The binder covers a mixed surface on a bacterial SnoaL-like domain-containing protein, where helices, strands and loops present aromatic and aliphatic side chains among polar and acidic ones. The binder itself is a 64-residue miniprotein with three helices. All structures and binding outcomes described here are computed, not measured.

Target sequence: MSIDTAEITAYLDRYARSLSDFDAEAAAGLWSIPGMIVDETFSGVLDSREAMAQGLEQSYPVYRKLGLASVGYDLLGEDHLTEGLVMVRVRWDFFDADGARLTDSIAHYLLRREDEGLRATVCVQTDDVEKLQALAAEKGVDLFAQEE

Starting binder: PTERERVRELVPLIFAFYAMGGGGYYDPRDEDRDVDALYEILQRAGYHEITKEEIRELLREFRS

The predicted pose of the binder on its target:
């Protein structure tokens, strides 16, 4: 029984919500362990949900300084490999409190049906460098400054 | 500005951007892995003079 689009969008809704709420435990719960991040030049292993949540927590002060208020997405494609395995292409959209787009990124997720629902096993990032350069050119915020 | 000064502004953005899409890849318990990933991203972005030692110094500053 193939993973349907409703299951995929429910998964992405939960992921977007976790990012919007800065909820590292919820985001880490959407991954298989081990999980893997891949790009052209390296592969990285995510070997515990606790470590993954700690990694996410490092990023949240930066997101707050950049004004992130909410995350949305577009599901750009799905490629069903087996009944329980689908590769999805996603554009994440990042918005400020006024609803203006701060940036976006395109990633691919290999989603697997597991006992507790869909989980990501692999993420492939594709345009992160281009988007990072554009965001850096736009911002003048001191991201090393501590908040007190 | 020097290449190191420009890279200093990028390091926390790489953390934020890459961590969001990648489920929290950067792990302070594996600094060598984090430095290697930052180096590859910065090389692709055109920062060819920056060294892994300089990246390690910036990473330690960010995390301090």

Each trial mutates the reference, the best design so far, and is compared with it. The starting binder is the first reference.

Trial 1. What do R8V and Y18I do together? In the binder's first helix, Arg8 rests on target Phe144, while Tyr18 touches target Ile37 and Phe42 and hydrogen-bonds to Asp39.

Result: The pair is predicted to destabilize the complex. The binder cannot be placed reliably, so its new contacts are unknown. Losing the tyrosine's ring and hydroxyl is a plausible cause, but neither mutation is tested alone.

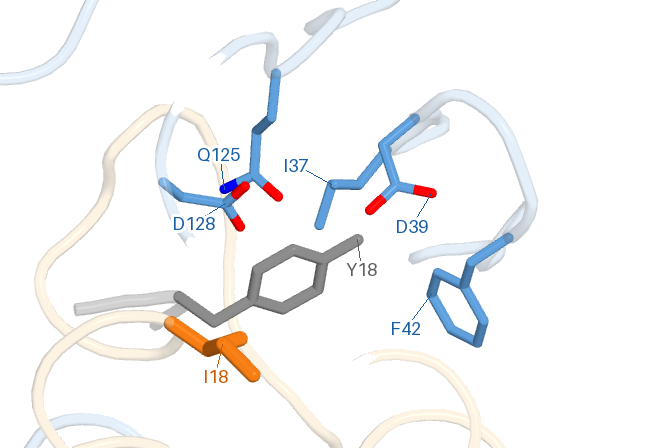
Y18I near target Ile37, Asp39 and Phe42, with the old side chain gray, the new one orange and target residues blue. Throughout, dashed lines are the polar contacts of just the one model drawn; some don't hold up in repeat predictions, and the text doesn't count them.

Trial 2. How does A16Y fare? Binder Ala16, in the first helix, sits against target Val62 and Tyr63, with a backbone hydrogen bond to the latter.

Result: Predicted binding is weaker. The tyrosine also reaches target Leu66, but that hydrogen bond disappears, as does one from binder Gly21 to target Tyr109. The ring probably pushes the backbone out of position.

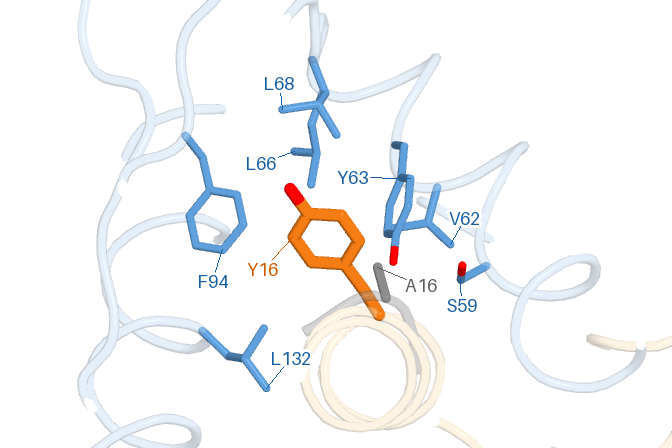
A16Y beside target Val62, Tyr63 and Leu66.

Trial 3. Binder Pro28, in the loop after the first helix, leans on target Gln58. What follows from P28L?

Result: Predicted binding is essentially unchanged, and the reference stays. Leucine touches target Gln54 as well as Gln58, and binder Arg29 gains a salt bridge to target Asp47. Added contacts need not add up to an advantage.

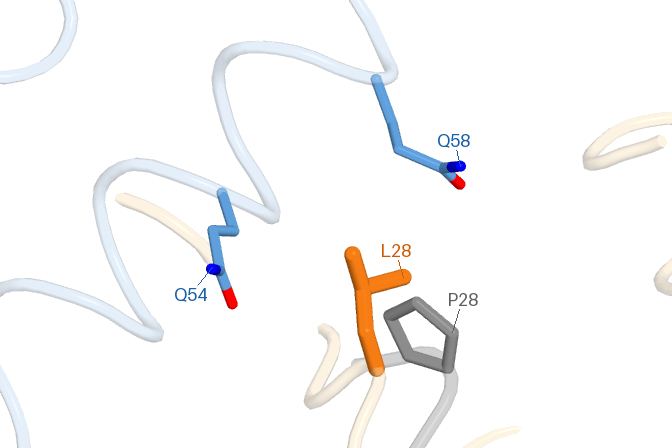
P28L beside target Gln54 and Gln58.

Trial 4. What if A16E puts a charge where the binder's alanine meets target Val62 and Tyr63?

Result: This is a predicted loss, with no trustworthy model of the bound state. Since both tyrosine and glutamate fall behind, the site seems to need a small residue, and burying a charge may cost extra.

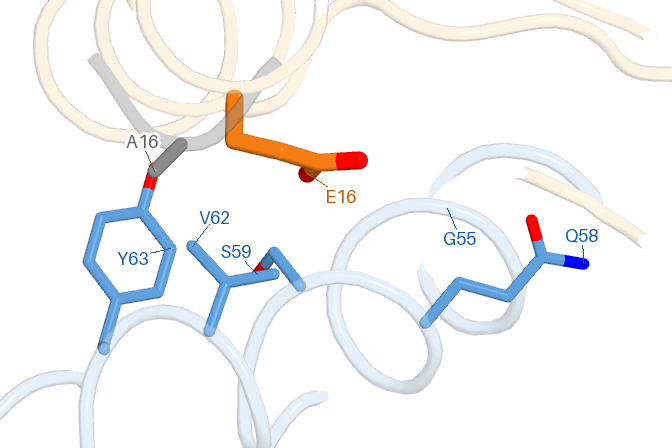
A16E near target Ser59, Val62 and Tyr63.

Trial 5. Phe17, in the binder's first helix, contacts target Thr103 and Asp128. What is the effect of F17A?

Result: The variant is predicted to bind more tightly and becomes the reference. Alanine still touches target Asp128 and makes a backbone hydrogen bond to Gln125. Binder Ile41 now meets target Phe42, although binder Arg44 loses its salt bridge to target Asp39. A bulky nonpolar ring may fit poorly on this polar patch.

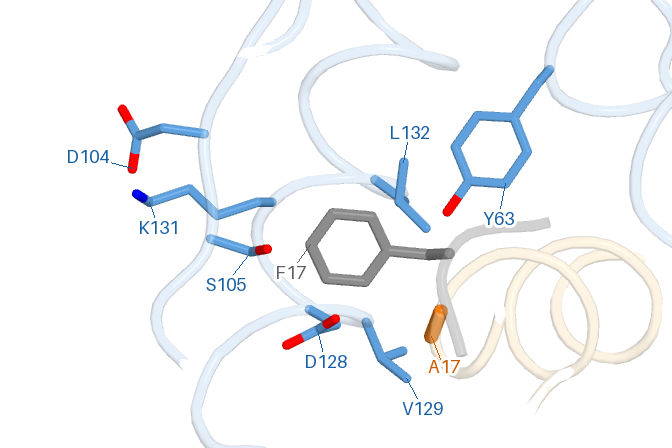
F17A near target Asp128, Val129 and Leu132.

Trial 6. What does R29P do to the binder's loop, where Arg29 forms a salt bridge with target Glu50?

Result: The mutant is predicted to bind more weakly. Proline makes no lasting target contact, and neighboring Pro28 leaves target Gln58. Both the missing charge pair and proline's restricted backbone could contribute.

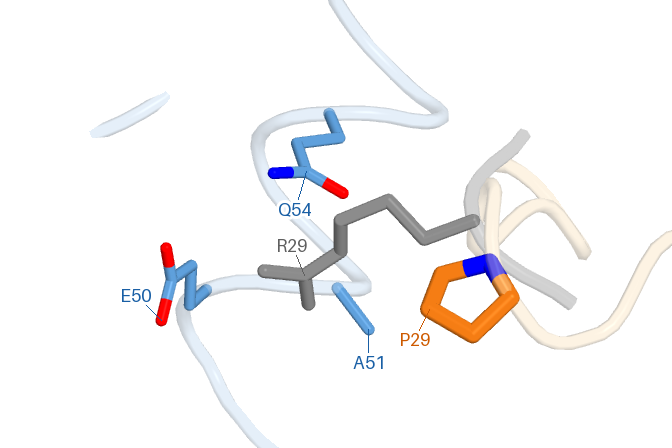
R29P near target Glu50, Ala51 and Gln54.

Trial 7. How do G24S and R33G act together? Binder loop residue Gly24 grazes a patch including target Met52, Gly55 and Leu56. Arg33, in the binder's second helix, hydrogen-bonds to the backbone of target Val45.

Result: They give a predicted loss. Serine presses on target Gly55 and Leu56, the new glycine has no steady partner, and binder Tyr25 leaves target Val45 and Leu46. Loop crowding, the lost hydrogen bond or a looser helix could each be responsible.

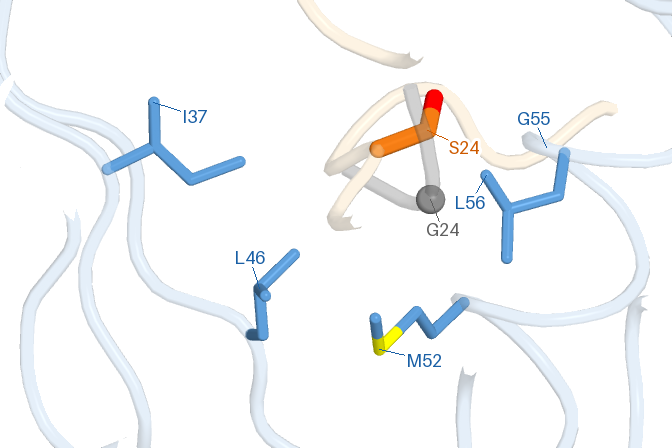
G24S beside target Met52, Gly55 and Leu56.

Trial 8. Binder Asp27, also in the loop, lies against target Ala51. What happens when D27N removes its charge?

Result: Predicted stability holds level, and the mutation is not kept. Asparagine touches the same alanine, suggesting that this contact does not depend on charge.

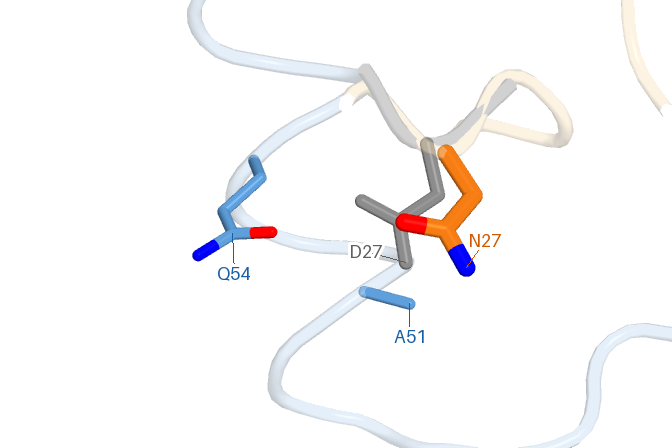
D27N beside target Ala51 and Gln54.

Trial 9. What comes of G23S, at a binder loop glycine that only brushes target Leu56?

Result: There is no clear predicted gain or loss, so glycine stays. Serine finds no consistent partner, and binder Arg33 loses its hydrogen bond to target Val45, which hints that this bond is dispensable.

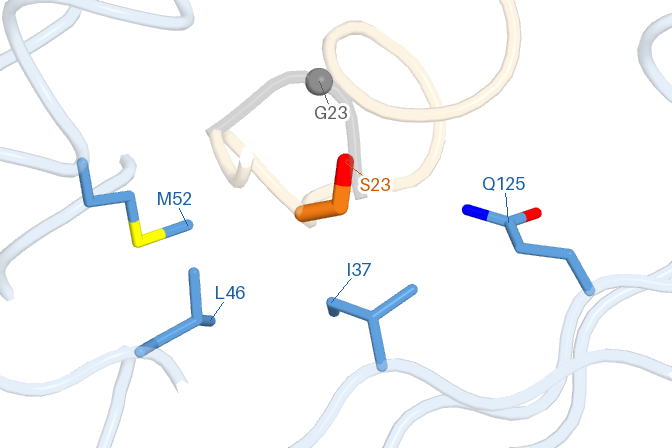
G23S near target Ile37, Leu46 and Met52, with the old binder laid onto the new pose.

Trial 10. Phe62, in the binder's third helix, touches target Val62 and Phe144. How does the complex respond to F62D?

Result: Predicted binding is about the same, leaving the reference in place. Aspartate retains only the contact with target Phe144. So near the binder's end, the ring may contribute little.

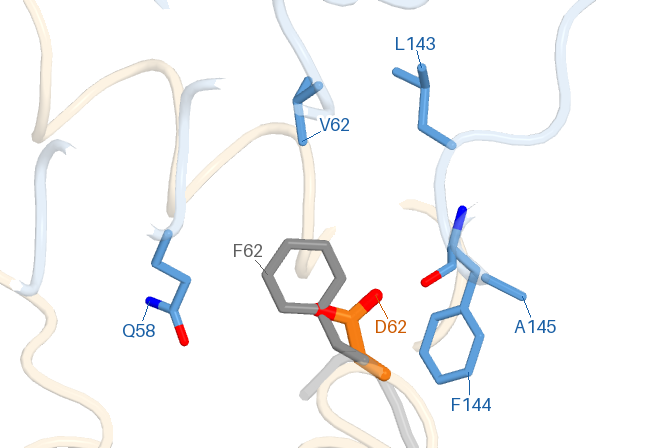
F62D near target Val62, Leu143 and Phe144.

Trial 11. What does R8W change where the binder's arginine rests on target Phe144?

Result: The prediction hardly moves, and arginine is retained. Tryptophan lies on the same ring, which binder Leu58 now also reaches. Either large side chain appears able to cover it.

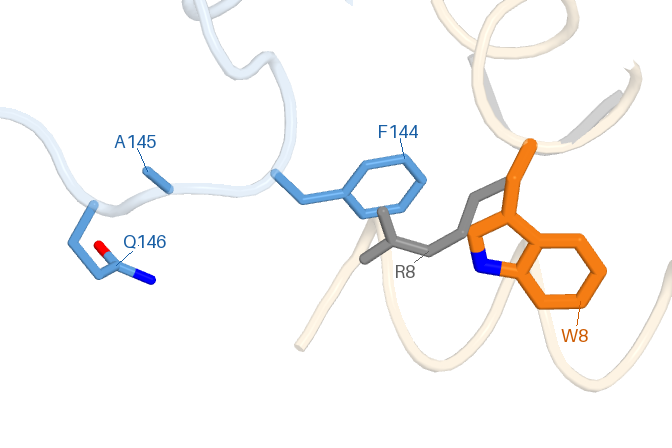
R8W beside target Phe144, Ala145 and Gln146.

Trial 12. What about G22R with G24A? In the binder's loop, Gly22 lightly touches target Ile37 and Gln125, and Gly24 skims the patch around target Gly55.

Result: The combination is predicted to destabilize the complex. Arginine lies against target Tyr15, Leu19 and Trp92, hydrogen-bonds to Ser105 and pairs with Asp128, while alanine meets target Met52, Gly55 and Leu56. These new contacts do not explain the loss. Binder Pro28 leaves target Gln58, so either side chain may be distorting the loop.

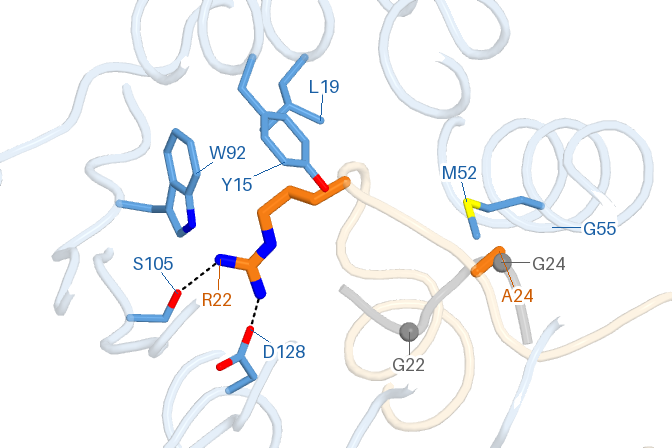
G22R and G24A near target Tyr15, Met52, Trp92 and Asp128, with the old binder laid onto the new pose.

Trial 13. How does R29K affect the binder's loop, where arginine pairs with target Glu50?

Result: Predicted binding is comparable, and the reference stands. Lysine preserves the salt bridge. Set beside the proline variant, this suggests that a flexible, positively charged residue suits the position.

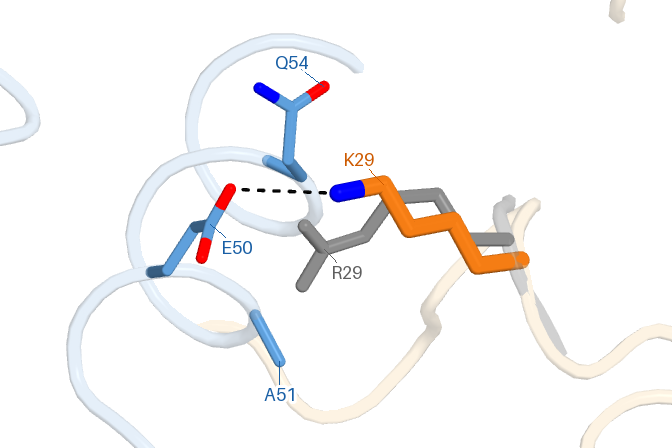
R29K near target Glu50, Ala51 and Gln54.

Trial 14. Phe15, in the binder's first helix, lies against target Gln58. What does F15L bring?

Result: It brings a large predicted gain and joins F17A in the reference. Leucine only grazes target Gln58 and Ser59, but contacts appear elsewhere: binder Leu13 with target Ala136, binder Asp27 with target Gln54, and a backbone hydrogen bond from binder Gly21 to target Tyr15. Removing the ring may let the rest of the binder settle in.

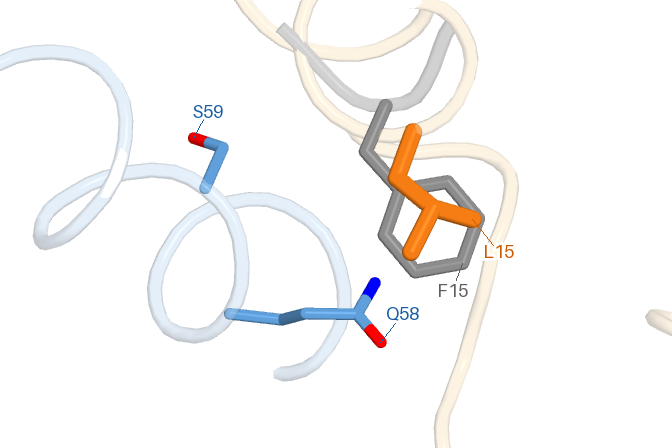
F15L beside target Gln58 and Ser59.

Trial 15. Binder Pro28 now touches target Gln54 and Gln58. How does P28I compare?

Result: Predicted binding is much weaker. Isoleucine scarcely reaches target Gln54, binder Asp27 loses that same partner, and binder Tyr26 loses its backbone hydrogen bond to target Gln58. Branching next to the backbone may disturb the loop in a way leucine does not, though P28L belongs to an earlier reference.

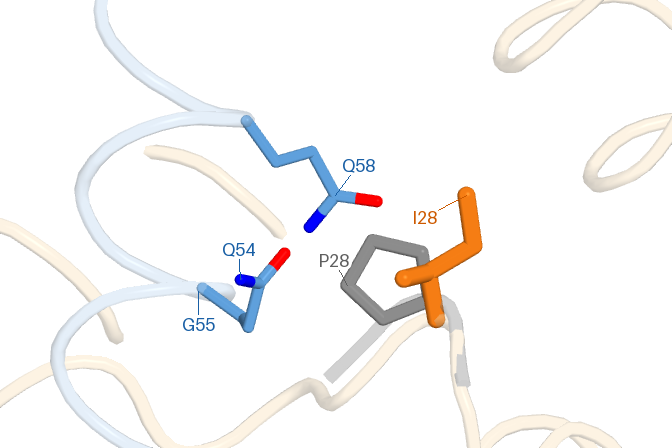
P28I near target Gln54, Gly55 and Gln58.

Trial 16. What do Y26F and A45R do as a pair? Binder loop residue Tyr26 makes a backbone hydrogen bond to target Gln58, while Ala45, in the binder's second helix, has no regular target contact.

Result: They are predicted to stabilize the complex, and both are kept. Phenylalanine preserves the backbone bond. Arginine reaches target Thr41 and Val129 and forms a salt bridge with Glu130, and binder Tyr18 gains a hydrogen bond to target Thr41. The arginine's reach offers a plausible explanation, but no variant separates the two mutations.

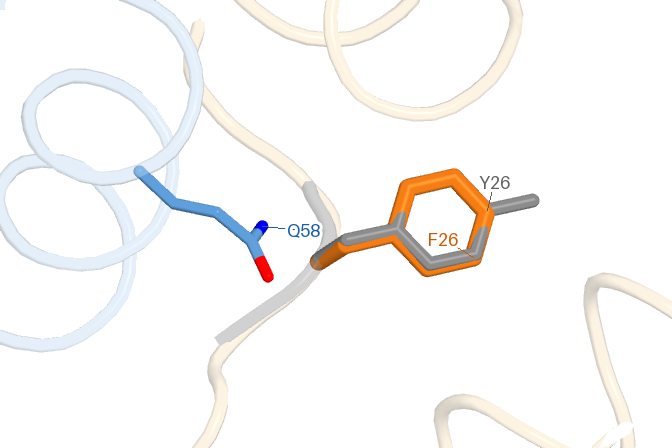
Y26F beside target Gln58.

The best design overall carries F15L, F17A, Y26F and A45R. Its interface is modelled with confidence, and its predicted binding is far stronger than that of the start.

Final binder: PTERERVRELVPLILAAYAMGGGGYFDPRDEDRDVDALYEILQRRGYHEITKEEIRELLREFRS

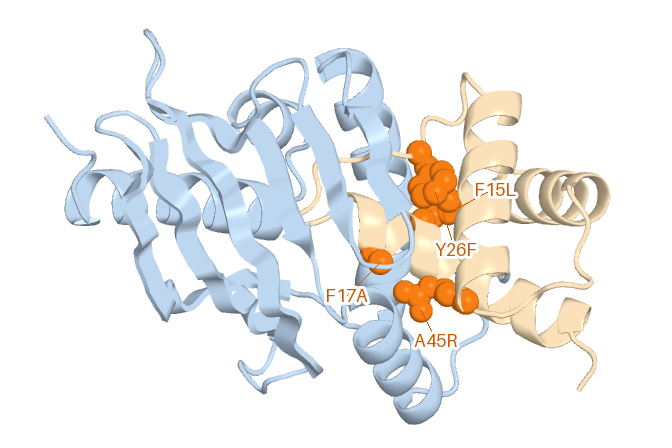
The whole final complex, with the target pale blue, the binder pale orange and side chains that differ from the start as orange spheres.

The predictions favor a first helix that fits closely without excess bulk. Binder Pro12 and Leu13 cover the nonpolar patch around target Leu143, and binder Tyr18 offers a ring to target Ile37 and Phe42 and hydrogen bonds to Asp39 and Thr41. Leucine at binder position 15 and alanine at 17 are preferred to phenylalanine, and alanine at 16 to tyrosine or glutamate.

In the binder's loop, they favor keeping the Gly21 backbone within reach of target Tyr15 and Tyr109, an aromatic Tyr25 on the target's strands, proline at 28 and a positive charge at 29 facing target Glu50. In the second helix, the best design sets Arg45 against target Glu130, a choice supported only together with Y26F. Binder positions 8, 23, 27 and 62 tolerate the single mutations tried. The predictions argue against isoleucine at 28, proline at 29 and, less certainly because those mutations come in pairs, against replacing Tyr18 or adding side chains at 22 and 24.